User: The target is the Glr2080 protein from Gloeobacter: MHMQKWGALPVALGLTFTLCGSAAAQVKADLALTRSLLRTDRQEVVARAMNLREKEGEVFWPLYREYQAEVTKLNDRFIPILDTVFENKPLGEPKAQQLIDEVLQIREDELKLKKTYVQKFRTVLPAPIVVRYFQLEDKLDAVDRFDLAGTIPLVK

The starting minibinder is: STILIIILIKLLIKVIKIEKQLDESFEKSMSEVQERKKKGEEDDDEADDIMVSILLIYYYYKKIIYDIRPIIRILLRIVIKQ

Structure prediction before any mutation:
Amino acid sequence: MHMQKWGALPVALGLTFTLCGSAAAQVKADLALTRSLLRTDRQEVVARAMNLREKEGEVFWPLYREYQAEVTKLNDRFIPILDTVFENKPLGEPKAQQLIDEVLQIREDELKLKKTYVQKFRTVLPAPIVVRYFQLEDKLDAVDRFDLAGTIPLVK
Amino acid sequence: STILIIILIKLLIKVIKIEKQLDESFEKSMSEVQERKKKGEEDDDEADDIMVSILLIYYYYKKIIYDIRPIIRILLRIVIKQ
């Protein structure tokens, strides 16, 4: 892992995008860049923590990328929920019910996705490696959830 | 105003320096774990646990840095438009 390069690249890309058009376009560009950088850093953490042999990596990384693409789709479903919460306005009964129902559905779909990919990884990798990977994912998810919880206000 | 723009640019530069220091500290910590493992001061399982902990802490701090930079850029755009 080449840590020095990672520190310099995000800043350079951010400065380049300050000259883009409207404020809304600048915010979208900044968000996309941030999400891309986070995906890269997560992948580097996984690579270093898993320490896979060459043959193991050859089968692991295609499935990892597929799984993370599906996770991204699930995470995208949280964006409207976050938009509602960050408006910081009292919620009416219908909106509050809609919010909690969608949150619970996303959690259920997340569990289903993990069950699917545990099986897919097990078709090409031994159980100890698959357990280690999903333990690592749980650890990284805990970090993500802690960070998100610290920034999201309680609904009023 | 020009003063607020200068302050925000200085804050962005400071965040860049902090990120560089974080990367250097991370590599030093990882190297120290490897050296203790080679000297037999840490067994393989203990070194693995410490390494995973360092990776998680590093990941957390990188997320914080990536949250701060967009905020500074947004504030700079607002000030420039004023």

Reply: All structures and binding changes here are computed predictions, not experimental observations.

User: Does Met51Ile make this a better or a worse binder?

Reply: Neither; predicted binding stays comparable. Neither side chain at this helix 2 position holds onto the target. The binder resettles, losing the packing of its Tyr66 against target Asp41 and the salt bridge from its Arg73 to target Asp30, at no apparent cost. The starting design remains the current lead.

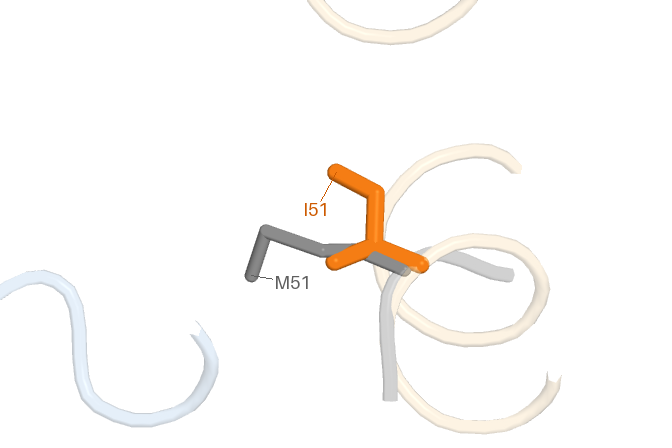
Met51Ile, with the old binder overlaid on the new pose, the old side chain gray and the new one orange; target residues, blue in these views, are too distant to appear. These views use one predicted model apiece and draw its polar contacts as dashes; the text counts only contacts that most of the models share.

User: Is Val15Leu expected to enhance or reduce affinity?

Reply: It is expected to do neither. Both residues, in helix 1, lack a lasting contact with the target, so the mutation is left behind.

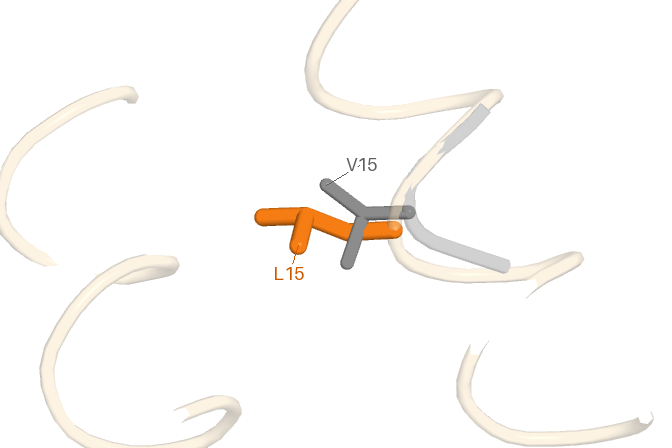
Val15Leu, with no target residue near enough to draw.

User: Would the Asp67Arg variant be a stronger or a weaker candidate?

Reply: Stronger, by the prediction. The binder's Asp67, in helix 2, sits close to the target's Asp147, negative facing negative. Arginine replaces that likely repulsion with a salt bridge. As the binder adjusts, its Lys63 also pairs with Asp147, though its Glu27 nears the like-charged target Glu44. This variant becomes the current lead.

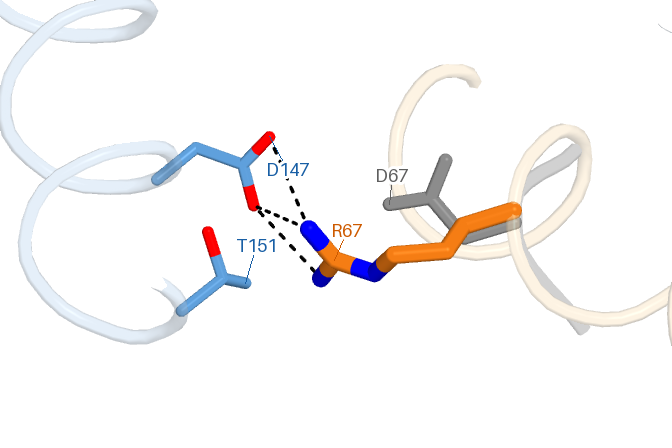
Asp67Arg beside target Asp147 and Thr151.

User: Assume Arg73Phe is introduced. Is binding predicted to drop?

Reply: No, it is predicted to stay level. The binder's Arg73 forms a salt bridge with target Asp30, whereas phenylalanine finds no stable partner. The binder moves and its Arg67 settles against target Thr151, which may compensate, or the bridge may simply contribute little. Arg73 stays.

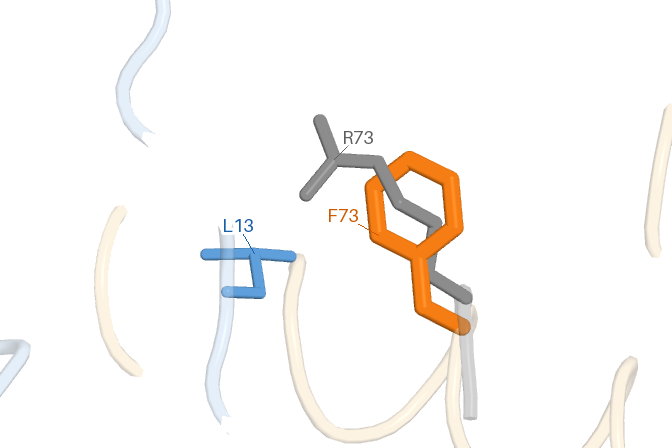
Arg73Phe near target Leu13, with the old binder overlaid on the new pose.

User: Would Gln21His disrupt binding?

Reply: No, modelled binding looks undisturbed. Gln21, in helix 1, only grazes target Lys5, and histidine makes no regular contact. Repositioning separates binder Glu27 from target Glu44, but the current lead is unchanged.

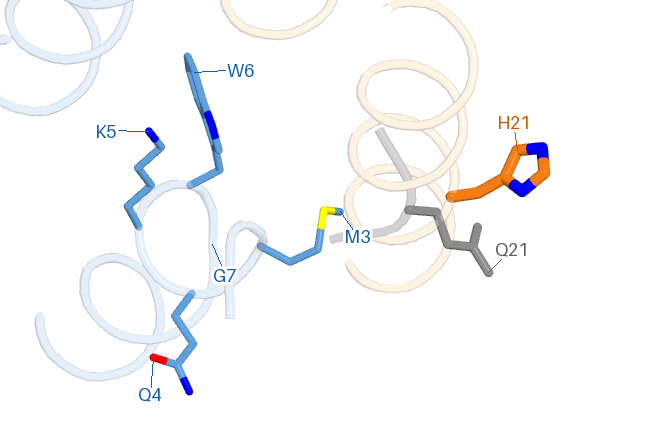
Gln21His alongside target Met3, Gln4, Lys5, Trp6 and Gly7.

User: Does Tyr59Lys give a better or a worse binder?

Reply: A much worse one, the prediction says. Tyr59, in helix 2, nestles among the target's Arg42, Val45, Leu140, Val143 and Asp144, and hydrogen-bonds to Arg42 and Asp144. With lysine, no reliable binding arrangement emerges. A flexible, charged chain probably cannot replace a broad ring in this partly hydrophobic site, so tyrosine stays.

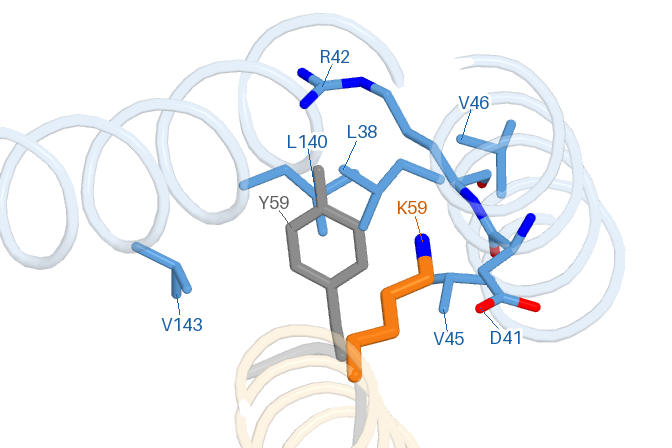
Tyr59Lys overlaid on the earlier design's pose, among target Leu38, Asp41, Arg42, Val45, Val46, Leu140 and Val143.

User: Should we expect Ser29Arg to raise or lower affinity?

Reply: Neither is expected. Serine has no consistent target partner at this helix 1 position, and the longer arginine gains none. Binder Glu27 again drifts from target Glu44, without evident benefit, and Ser29 is kept.

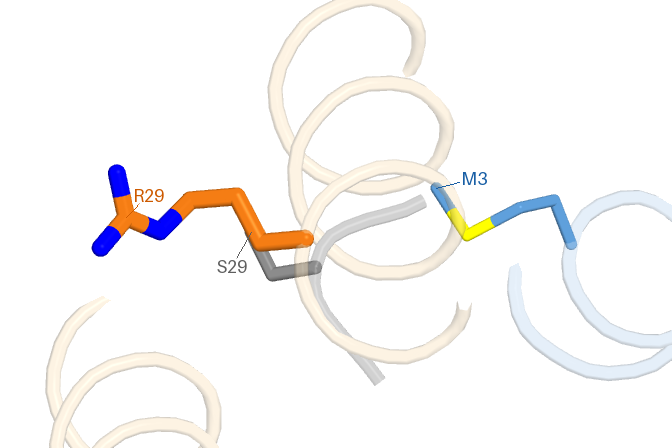
Ser29Arg near target Met3.

User: Is the Leu56Pro variant a stronger or a weaker candidate?

Reply: Far weaker, it seems from the model. The binder's Leu56 rests against target Lys139 and Leu140, while the proline variant cannot be placed on the target with confidence. Proline likely sacrifices that hydrophobic packing and may also distort helix 2, since it lacks a backbone hydrogen-bond donor. Leu56 stays.

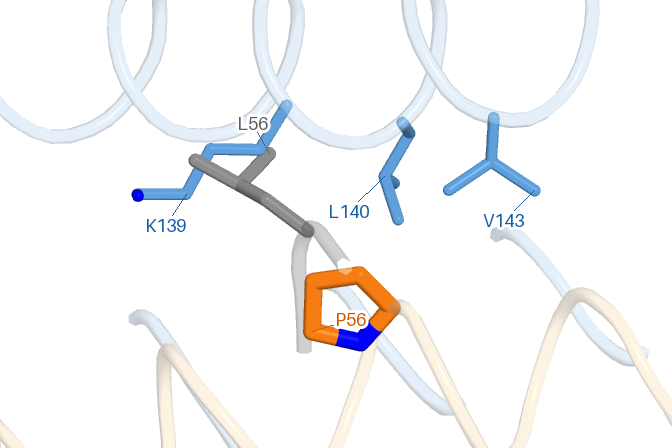
Leu56Pro facing target Lys139, Leu140 and Val143.

User: Suppose this step introduces Gln21Lys. Does predicted binding fall?

Reply: No, it is predicted to hold level. Lysine gives up glutamine's faint touch on target Lys5. Elsewhere, binder Arg67 meets target Thr151 and binder Glu27 leaves target Glu44, but these adjustments don't displace the current lead.

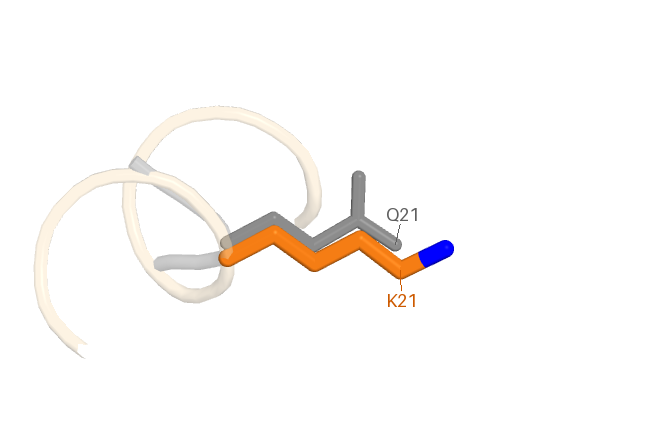
Gln21Lys, with the old binder overlaid on the new pose and no target residue within drawing range.

User: Would Arg69Leu disrupt binding to the target?

Reply: No, it looks undisturbed in the prediction. Arg69, in helix 2, only brushes target Leu37, and leucine fails to turn that into hydrophobic packing. Binder Lys63 loses its bridge to target Asp147 while binder Glu27 escapes target Glu44, changes that may offset each other. Arg69 is retained.

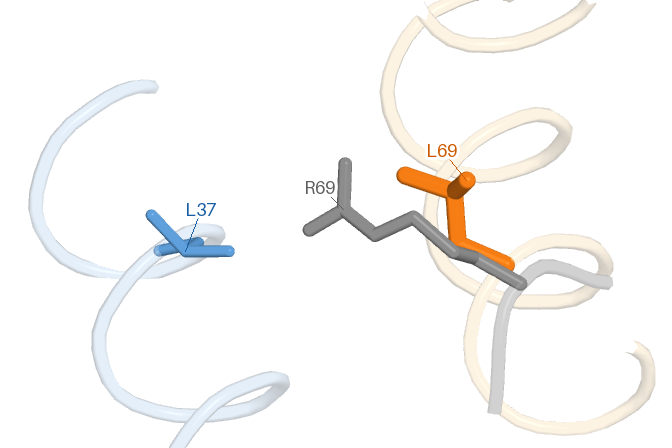
Arg69Leu next to target Leu37.

User: Is the binder better or worse with Glu32Asp?

Reply: Neither; it is predicted to be comparable. The mutation shortens an acidic side chain in helix 1, and although the binder shifts, neither version engages the target consistently. It is not adopted.

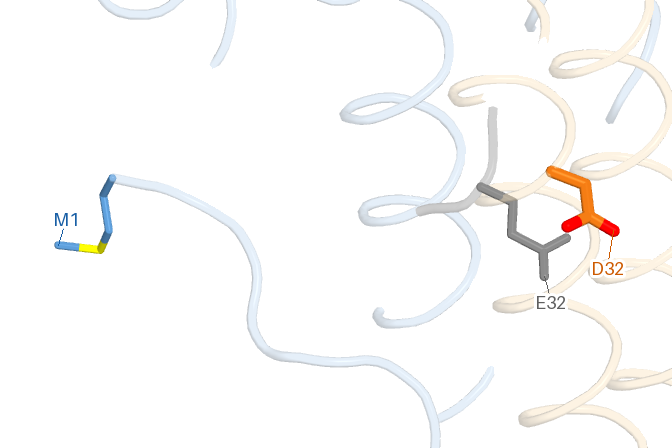
Glu32Asp near target Met1.

User: Is Gln21Glu expected to be affinity-enhancing or affinity-reducing?

Reply: Expected to be neither. Glutamate could in principle pair with target Lys5, but no lasting contact forms as the binder repositions. Histidine, lysine and glutamate all fare like glutamine, suggesting that position 21 contributes little. Gln21 stays.

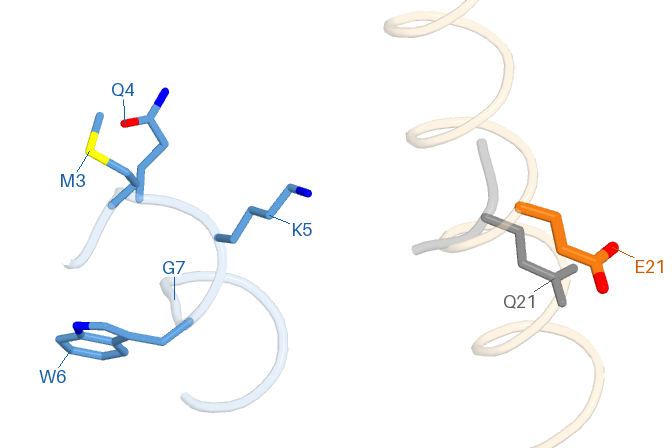
Gln21Glu alongside target Met3, Gln4, Lys5, Trp6 and Gly7.

User: Would Leu56Glu make a stronger or a weaker candidate?

Reply: A far weaker one, as modelled, with no dependable bound structure. Glutamate suits helices and might have paired with target Lys139, yet it fares poorly, as proline does. The likely common cause is losing leucine's hydrophobic packing against target Leu140 and the hydrocarbon stem of Lys139. The current lead keeps Leu56.

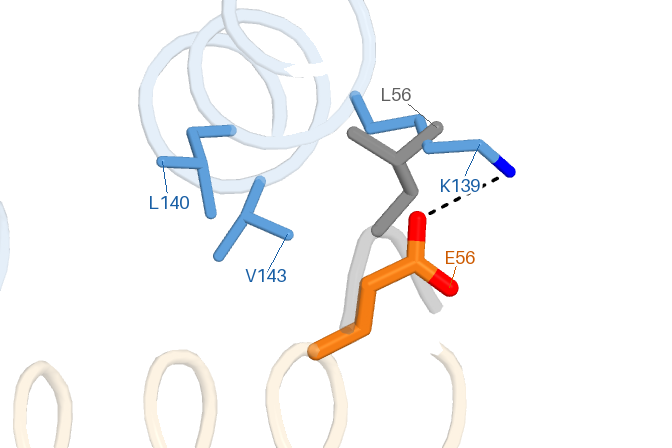
Leu56Glu facing target Lys139, Leu140 and Val143.

User: Assume Pro70Phe is introduced. Is binding predicted to drop?

Reply: No, it is predicted to rise sharply. The binder's Pro70 makes only glancing contact with target Thr34. With the binder reseated, phenylalanine lies against target Asp30 and Leu31. The ring probably covers surface that proline cannot reach, and removing a proline may also steady helix 2, though this step cannot separate those effects. The variant becomes the current lead.

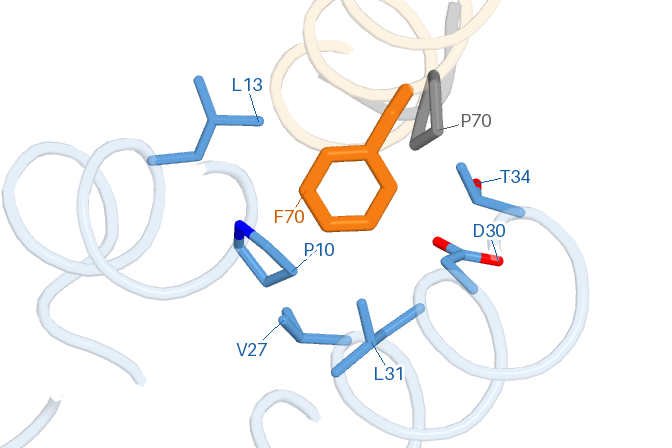
Pro70Phe, with the old binder overlaid on the new pose, among target Pro10, Leu13, Val27, Asp30, Leu31 and Thr34.

User: Would Arg67Lys disrupt binding?

Reply: No, computed binding looks undisturbed. The binder moves somewhat, but lysine preserves the salt bridge to target Asp147. Positive charge therefore seems to matter more here than arginine's particular shape. Arg67 carries forward.

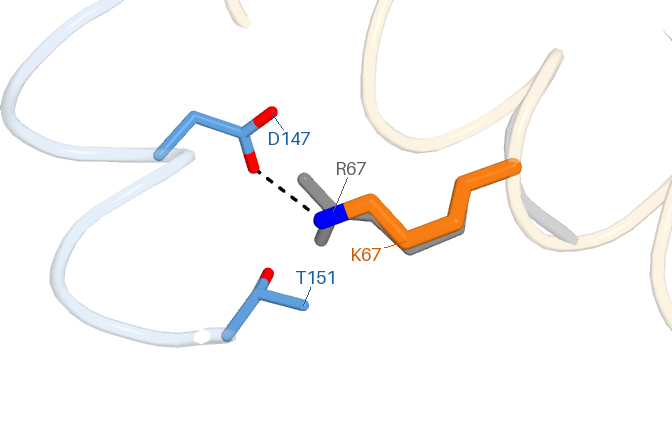
Arg67Lys beside target Asp147 and Thr151, with the old binder overlaid on the new pose.

User: Does Tyr58Trp turn this into a better or a worse binder?

Reply: A better binder, by prediction. In the current lead, Tyr58 in helix 2 has no persistent target contact, whereas tryptophan lies across the target's Asp41, Glu44 and Val45. Its larger ring system plausibly spans a gap that tyrosine leaves open. The neighboring binder Tyr59 gains packing against target Asp41 while losing its hydrogen bond to Arg42. Trp58 joins the current lead.

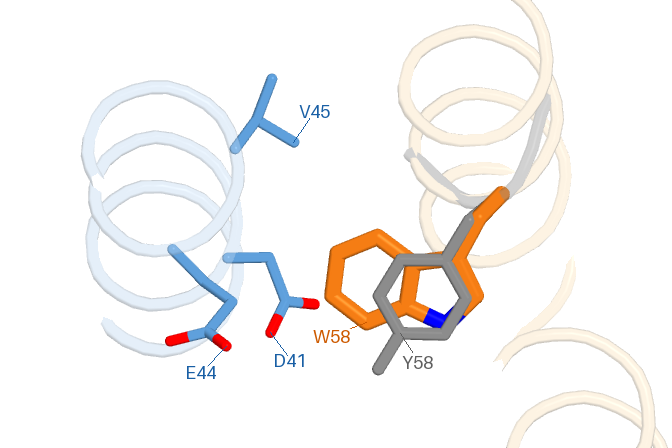
Tyr58Trp with target Asp41, Glu44 and Val45.

User: Is Tyr59Gly expected to enhance or reduce affinity?

Reply: It is expected to reduce it greatly. Glycine forfeits tyrosine's packing against target Asp41, Arg42, Val45, Leu140, Val143 and Asp144, along with the hydrogen bond to Asp144. The binder shifts, and its Lys63 no longer nestles against target Asp144 and Asp147. Together with the lysine result, this suggests that the site needs a ring to fill it. Tyr59 stays.

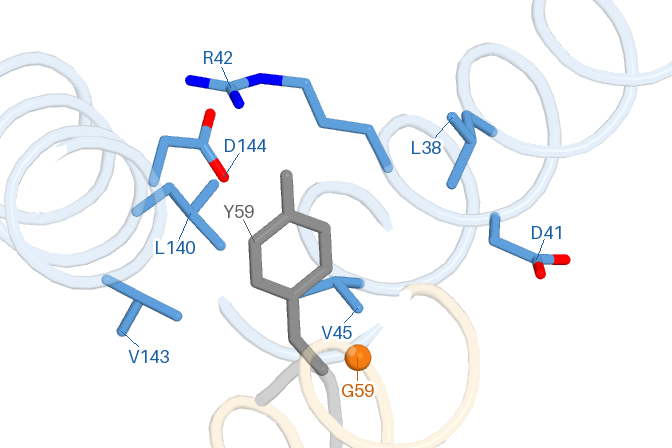
Tyr59Gly among target Leu38, Asp41, Arg42, Val45, Leu140, Val143 and Asp144.

User: Which design is best overall?

Reply: The one carrying Tyr58Trp + Asp67Arg + Pro70Phe, which is predicted to bind far better than the start, with a confidently modelled interface. Its sequence is: STILIIILIKLLIKVIKIEKQLDESFEKSMSEVQERKKKGEEDDDEADDIMVSILLIWYYYKKIIYRIRFIIRILLRIVIKQ

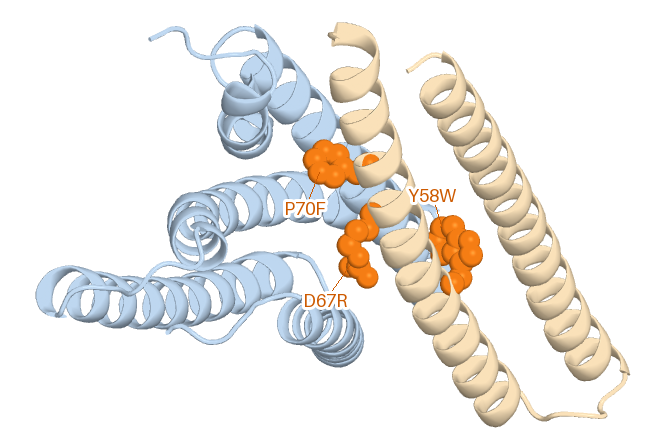
The whole final complex, with the target pale blue, the binder pale orange and side chains that differ from the start as orange spheres.

User: What does this target want from a binder?

Reply: The predictions favor a long helix, here helix 2, laid against the target's helices. Its most sensitive tested positions are 56, where hydrophobic leucine meets target Lys139 and Leu140, and 59, where tyrosine combines broad packing with a hydrogen bond to target Asp144. Large aromatics are favored at 58, against target Asp41, Glu44 and Val45, and at 70, against target Asp30 and Leu31. Position 67 suits arginine or lysine opposite target Asp147.

The binder's Leu55, Tyr60, Lys63 and Tyr66 also line the modelled interface, and its Glu27, Asp48 and Arg77 form salt bridges with target Arg48, Arg132 and Asp30, respectively, but none is tested by mutation. The substitutions tried at binder positions 15, 21, 29, 32, 51, 69 and 73 make little predicted difference.

The predictions argue against proline or glutamate at 56, lysine or glycine at 59, proline at 70, and a negative charge at 67 facing the target's Asp147.